Mutating a nanobody against UPF0235 protein CXT67_07915

The target is the archaeal UPF0235 protein CXT67_07915: MTAMTDINDVVTQSSSGDVSIAVELQPSSSTMGISGINEWRHRLQVKVTSPALKGAANQDLINLMSDFFGLPNSSVKLDSGAKDRRKRILLSDISLKLVIEKLEQYLANQYGSREGE

The starting nanobody, numbered sequentially along its chain: QVQLQESGGGLVQAGGSLRLSCAASGTISSFKYMGWYRQAPGKERELVASIFNGTNTNYADSVKGRFTISRDNAKNTVYLQMNSLKPEDTAVYYCAVGIPVSRNSYILKIYWGQGTQVTVSS

Predicted starting complex, target first:
């Protein structure tokens, strides 16, 4: 059992039936990817290379999530937080169970590997 | 380590075209992210165009319909075709590539080229 926030605090099902993910986005980063979970705010931590200017960072987020979940871009939408680091994205055409499984498997690998000394 | 070399920059009249190339060399690995950024004097670096995993593109609004990013995975090379150039496109253009930090990681380390100057005269 990894020592991390329950993914159900980060990922929920929206009123439309789509899967909602709470995200904290860091633009203009020297890395790009899913870096962890902010346990205090219950948000998936994501870093992107593009600056926040004119929606470029938001599109990086969409492209990264689309690729991670194996979805077309049309199935990944920014629901809120266009000008805020705290974002919410909606995924269509994927089950809540599969989203949770993919994130748990990925994050367990990240935390378990990083804490080994 | 990864080394990037941009080419294809130069001076061009407004309305003209240029094709930028970015060749990656050194240790061969699977690039998951490739892109072009630009920086004009006194301005922050901005995204021009990028490809994530070969299919997911991101274009700045100011270049949509005029610029096309493409890549050749066999040569580890990314291209930027720039058409209908405007004086506002004048900048140093930088190539960027992203490589996973470890096997199965979804965290990419970003490597940058040294830049190539593009100057568009009116």
């Amino acid at each position: 059992m990894t020592a991390m926030t329950d993914i159900n605090d980060v990922v929920t099902q929206s009123s439309s039936g789509d899967v909602s993910i709470a995200v904290e986005l860091q633009p203009s980063s020297s890395t790009m990817g899913i870096s962890g979970i902010n346990e205090w705010r219950h948000r998936l931590q994501v870093k992107v290379t593009s600056p926040a200017l004119k929606g470029a960072a938001n599109q990086d987020l969409i492209n990264l999530m689309s690729d991670f979940f194996g979805l077309p871009n049309s199935s990944v939408k920014l629901d809120s937080g266009a000008k805020d680091r705290r974002k919410r994205i909606l995924l269509s055409d994927i089950s809540l169970k599969l989203v949770i499984e993919k994130l748990e498997q990925y994050l367990a690998n990240q935390y378990g590997s990083r804490e080994g000394e | 380590q990864v080394q990037l070399q941009e080419s294809g920059g130069g001076l061009v009249q407004a309305g003209g075209s240029l094709r930028l190339s970015c060749a990656a060399s050194g240790t061969i690995s699977s690039f998951k992210y490739m892109g072009w950024y630009r920086q004009a004097p006194g301005k922050e670096r901005e995204l021009v165009a990028s490809i994530f995993n070969g299919t997911n593109t991101n274009y700045a609004d100011s270049v949509k319909g005029r610029f096309t990013i493409s890549r050749d995975n066999a040569k580890n090379t990314v291209y930027l075709q720039m058409n209908s150039l405007k004086p506002e496109d004048t900048a140093v253009y930088y190539c960027a590539v992203g490589i996973p930090v470890s096997r199965n990681s979804y965290i990419l380390k970003i490597y940058w080229g040294q830049g190539t100057q593009v100057t568009v005269s009116s």

All structures and outcomes here are computational predictions, judged at the binding interface, and none is measured.

Mutant 1. Val101Ile, in CDR3, leaves predicted binding essentially unchanged. Neither side chain makes steady contact with the target, so the extra carbon probably has nothing to bury against. The starting design remains the parent.

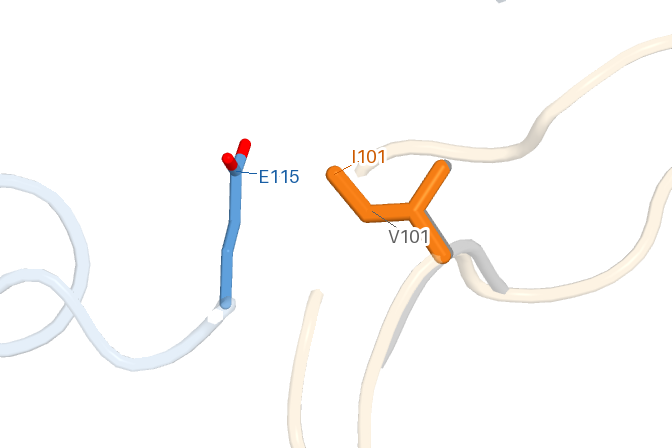
Val101Ile with target Glu115; in close-ups the old side chain is gray, the new one orange and target residues blue. Only one of the repeated predictions is pictured each time, with dashes for its possible hydrogen bonds; the text counts only contacts that most of the models share.

Mutant 2. Ser50Lys and Phe52Tyr in CDR2, with Tyr106Gly and Leu108Tyr in CDR3, greatly underperform in silico, yielding no reliable complex. In the parent, binder Ser50 grazes target Asp60, while Phe52 and Leu108 rest on target Met32. Binder Tyr106 contacts target Leu64, Asp67, Phe68 and the target's own Tyr106. Glycine removes that ring, but the blame cannot be assigned among four mutations.

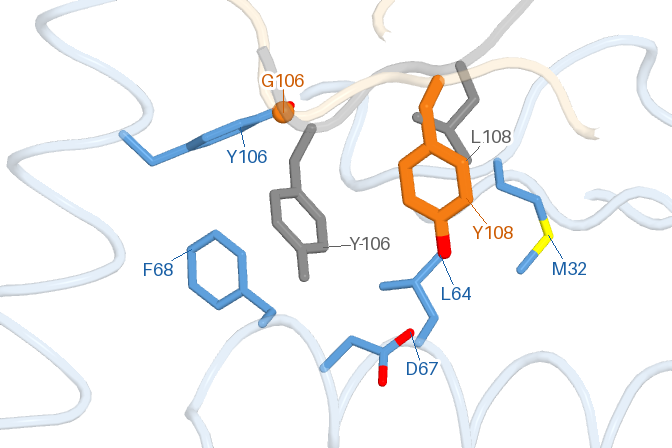
Tyr106Gly and Leu108Tyr with target Met32, Leu64, Asp67, Phe68 and Tyr106.

Mutant 3. Phe52Leu, in CDR2, improves predicted binding. Leucine keeps the ring's contacts with target Leu64 and Asp67 and trades Met32 for Asn63, while binder Tyr106 loses its hydrogen bond to Asp67. A smaller hydrophobic side chain may fit this helix better. This becomes the parent.

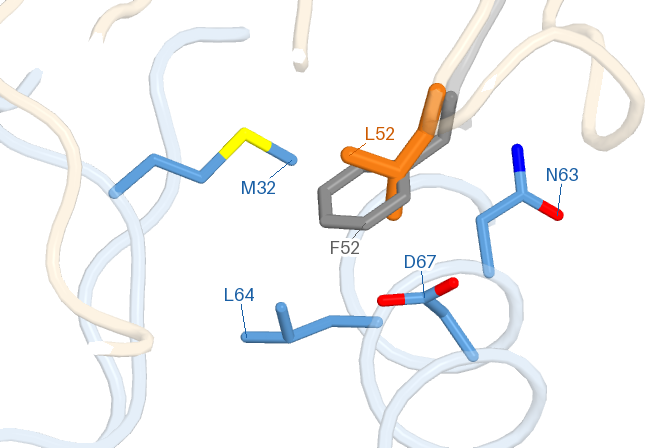
Phe52Leu with target Met32, Asn63, Leu64 and Asp67.

Mutant 4. Asn58Val, in CDR2, comes out far behind in the prediction, and its placement is uncertain. The parent's asparagine lies against target Gln59 and hydrogen-bonds to Asp60 and the Ala56 backbone. Valine's side chain cannot form such bonds, which probably explains the loss.

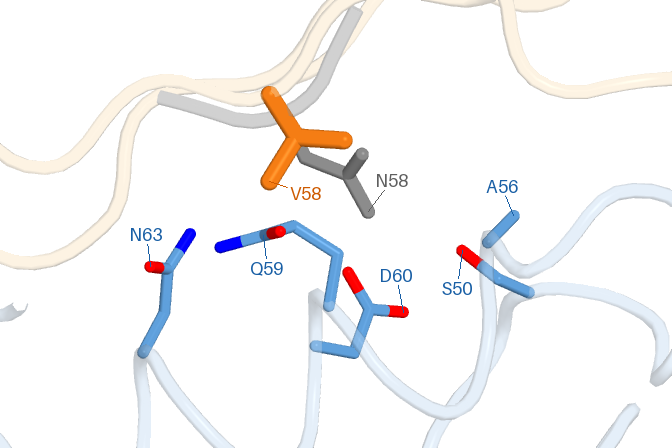
Asn58Val with target Ala56, Gln59 and Asp60.

Mutant 5. Asn56Tyr, also in CDR2, outperforms the parent in silico and is carried forward. Asparagine touches target Asn63 and hydrogen-bonds to Asn73. Tyrosine gives up that bond but lies along Asn63, Ser66 and Asp67 and hydrogen-bonds to the backbones of Ser66 and Leu71. A broad ring with a polar tip seems to suit this helix end.

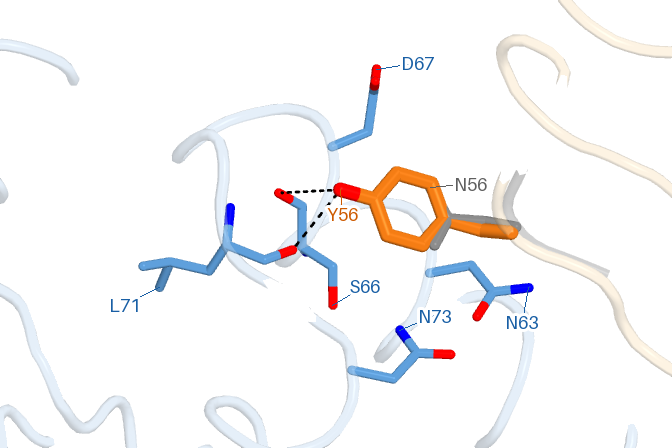
Asn56Tyr with target Asn63, Ser66, Asp67, Leu71 and Asn73.

Mutant 6. Tyr56Gly in CDR2, with Arg103Gly, Ile107Phe and Lys109Glu in CDR3, is predicted to be harmless overall. Gly56 offers only a backbone hydrogen bond to target Asn63, and binder Leu52 loses contact with Asp67. However, Phe107 adds target Gly33 to isoleucine's Thr31 and Ser35, and binder Asn104 gains a hydrogen bond to target Tyr106. Position 103 still lacks steady contact, and 109 remains marginal. Gains may offset losses, and the parent stays.

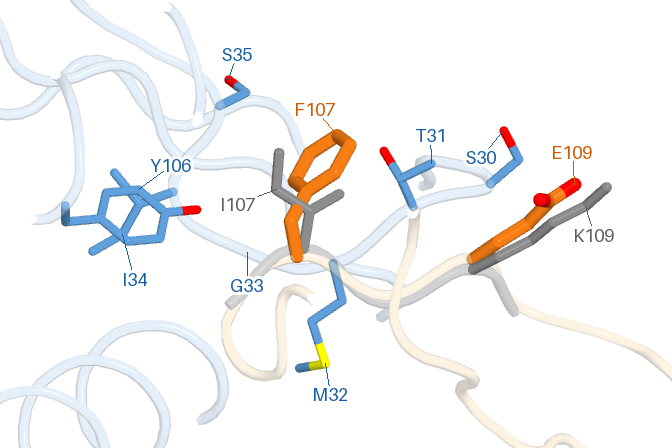
Ile107Phe and Lys109Glu with target Ser30, Thr31, Gly33, Ser35 and Tyr106.

Mutant 7. With Ser105Pro, Tyr106Lys, Lys109Gln and Ile110Asn, all in CDR3, the binder is predicted to bind more tightly. Pro105 loses a faint contact with target Tyr106, and Lys106 keeps only that residue, giving up Asp67 and Phe68. Gln109 now hydrogen-bonds to the target's Ser30 backbone. Asn110 retains backbone pairing with Ser30 and adds hydrogen bonds to Thr49 and the Ser29 and Ser30 backbones.

Elsewhere, binder Tyr33 reaches target Thr49 and Asn104 bonds to target Tyr106, while Leu108 loses side-chain contact with Met32. Amides plausibly suit these polar target loops, though no mutation is isolated. All four enter the parent.

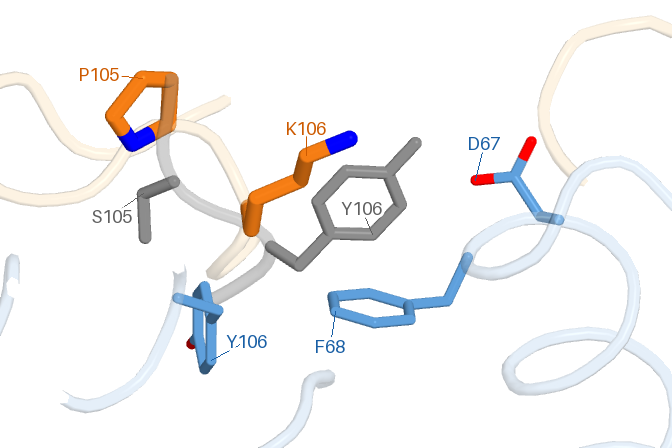
Tyr106Lys and Ser105Pro with target Asp67, Phe68 and Tyr106.

Mutant 8. Ser50Pro in CDR2, with Lys106Arg, Leu108Ile and Asn110Phe in CDR3, is predicted to be very harmful, leaving no trustworthy arrangement. Phenylalanine cannot reproduce Asn110's side-chain hydrogen bonds. Proline might distort the binder near target Asp60, and isoleucine might disturb position 108's backbone pairing with target Met32. The individual effects are unknown.

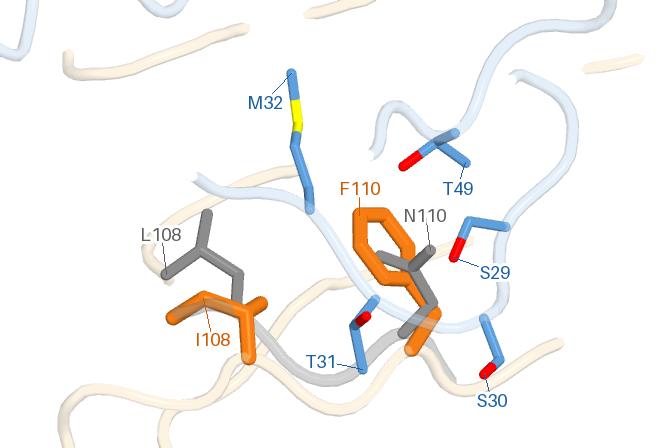
Asn110Phe and Leu108Ile, laid onto the parent's pose, with target Ser29, Ser30, Met32 and Thr49.

Mutant 9. Lys32Leu, in CDR1, sharply reduces predicted binding, and the complex becomes uncertain. The lysine forms a salt bridge with target Asp67 in the starting design but only brushes it in this parent. Positive charge near the aspartate may still matter, although so faint a contact does not explain so large a loss.

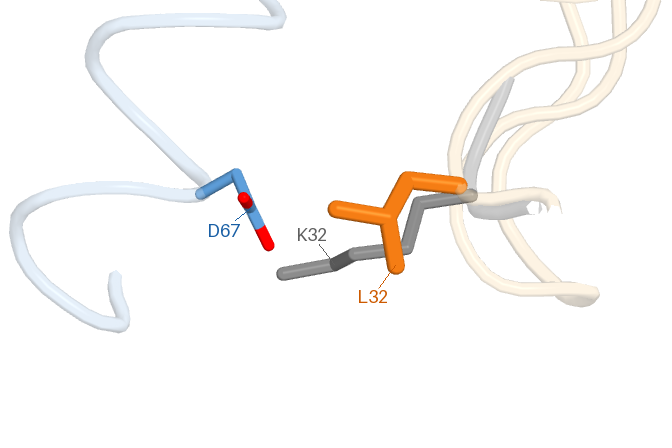
Lys32Leu, laid onto the parent's pose, with target Asp67.

Mutant 10. Val101Ile, Lys106Tyr, Ile107Pro and Asn110Ile, all in CDR3, come out level with the parent in the prediction. Binder Tyr106 adds contacts with target Gly33, Leu64, Asp67 and Gln110, and Leu108 regains Met32. Ile110 keeps backbone pairing with target Ser30 but loses the amide's bonds, and Asn104 lets go of target Tyr106. Ile101 and Pro107 touch the target only lightly. Packing seems to compensate for lost hydrogen bonds, and the parent is retained.

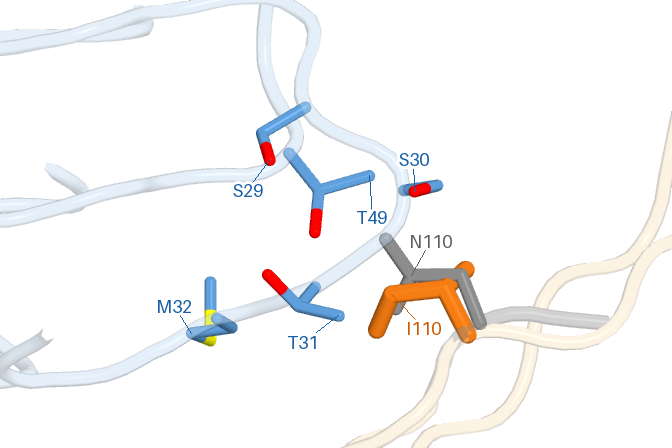
Asn110Ile with target Ser29, Ser30, Thr31 and Thr49.

Mutant 11. Tyr56Glu, in CDR2, is predicted to bind far more weakly, with no dependable placement. It removes the ring lying along target Asn63, Ser66 and Asp67, and may add repulsion by putting a negative charge near Asp67.

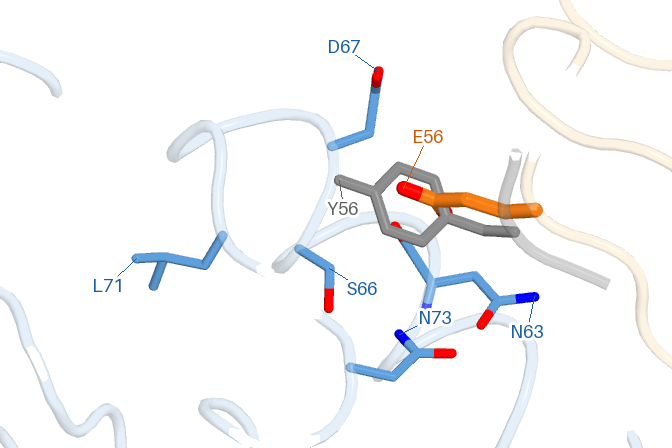
Tyr56Glu, laid onto the parent's pose, with target Asn63, Ser66, Asp67 and Leu71.

Mutant 12. Tyr56Ser also falls far behind in silico, without a credible complex. Serine is neutral, so repulsion cannot be the whole story here. It is probably too short to cover the helix or reach the target's Leu71 backbone. Glycine is tolerated in mutant 6, but with a different CDR3, so the need for the ring may depend on context.

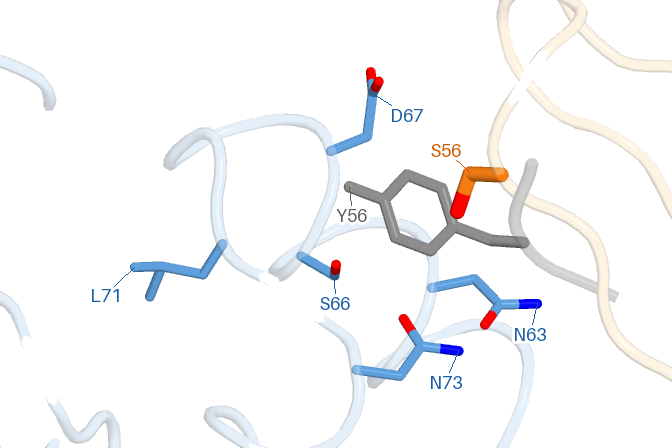
Tyr56Ser with target Asn63, Ser66, Asp67 and Leu71.

Mutant 13. Predicted binding is about the same after Thr57Glu, in CDR2. Both residues hydrogen-bond to target Asn63 through their own backbone, which likely makes the side chain unimportant. The parent keeps threonine.

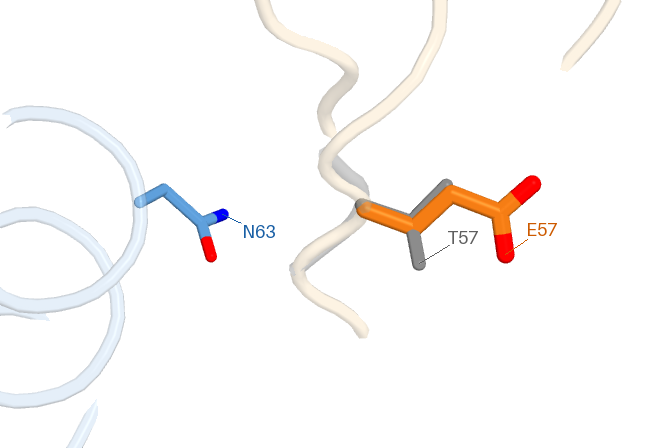
Thr57Glu with target Asn63.

Mutant 14. Ile28Thr in CDR1, with Lys106Tyr, Ile107Pro and Asn110Ile in CDR3, makes no clear difference in silico. Position 28 has no steady target contact either way. As in mutant 10, binder Tyr106 reaches target Leu64 and Asp67, while Pro107 makes only glancing contact and Ile110 lacks the amide's bonds. The trade again appears even, and the parent stands.

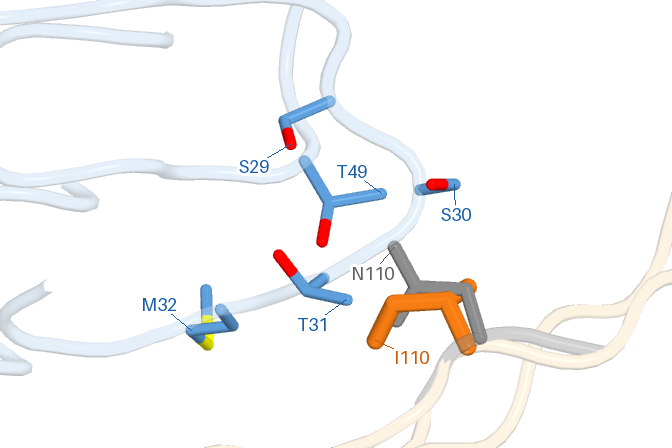
Asn110Ile with target Ser29, Ser30, Thr31 and Thr49.

Mutant 15. Asn58Ile, in CDR2, underperforms heavily in silico, and its position on the target is unresolved. Like valine, isoleucine is branched and nonpolar, and its side chain cannot bond to target Asp60 or the Ala56 backbone. Extra hydrophobic bulk is apparently no substitute for the amide.

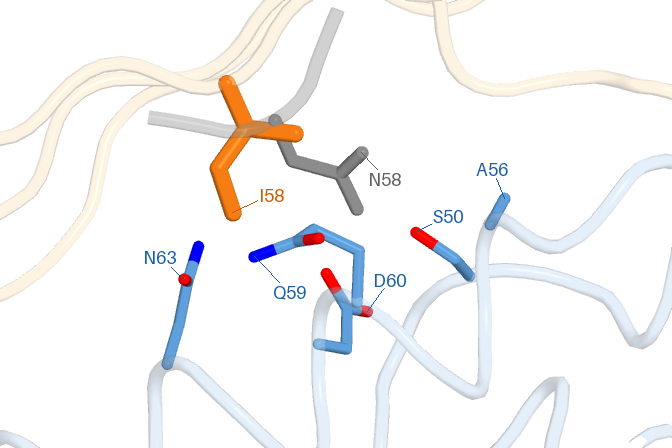
Asn58Ile, laid onto the parent's pose, with target Ala56, Gln59 and Asp60.

Mutant 16. Leu52Asn, in CDR2, greatly reduces predicted binding and gives no convincing complex. Leucine nestles against target Asn63, Leu64 and Asp67. Asparagine is similar in size but polar, and phenylalanine also supports a modelled complex, so this site probably needs hydrophobic character.

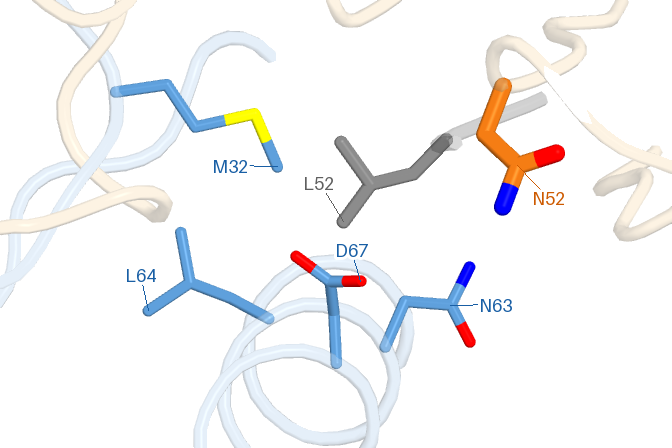
Leu52Asn, laid onto the parent's pose, with target Asn63, Leu64 and Asp67.

The best design is mutant 7, carrying Phe52Leu, Asn56Tyr, Ser105Pro, Tyr106Lys, Lys109Gln and Ile110Asn. Its interface is confidently modelled, and it comes out far ahead of the start in the prediction.

Its sequence is: QVQLQESGGGLVQAGGSLRLSCAASGTISSFKYMGWYRQAPGKERELVASILNGTYTNYADSVKGRFTISRDNAKNTVYLQMNSLKPEDTAVYYCAVGIPVSRNPKILQNYWGQGTQVTVSS

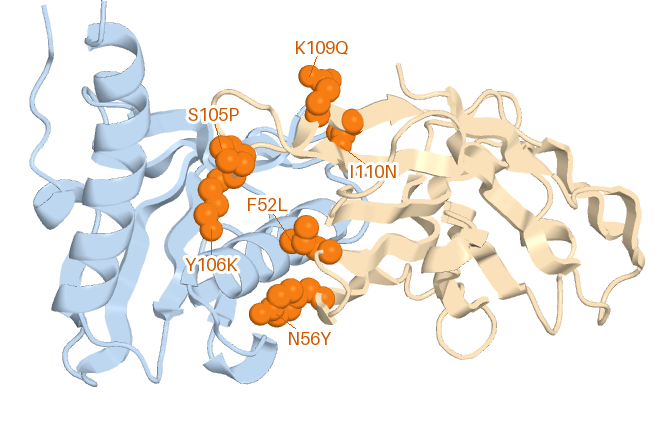
The final complex, with the target pale blue, the binder pale orange and side chains that differ from the start as orange spheres.

Along the target helix from Ala56 to Asp67, the predictions favor a compact hydrophobic leucine at binder position 52, tyrosine's ring and hydroxyl at 56, and asparagine's amide at 58. They also favor keeping binder Lys32 near target Asp67, which binder Asn53 hydrogen-bonds.

In CDR3, binder positions 108 and 110 pair through their backbones with target Met32 and Ser30. The favored loop includes Lys106, Gln109 and Asn110, though a version with Tyr106, Pro107 and Ile110 does about as well. Framework residues Tyr37, Leu47 and Trp112 contact target Thr49, Ser50 and Ala56 but are untested. Binder positions 57 and 101 tolerate the changes tried.

The predictions argue against asparagine at binder position 52, glutamate or serine at 56, branched hydrophobic residues at 58, and leucine at 32.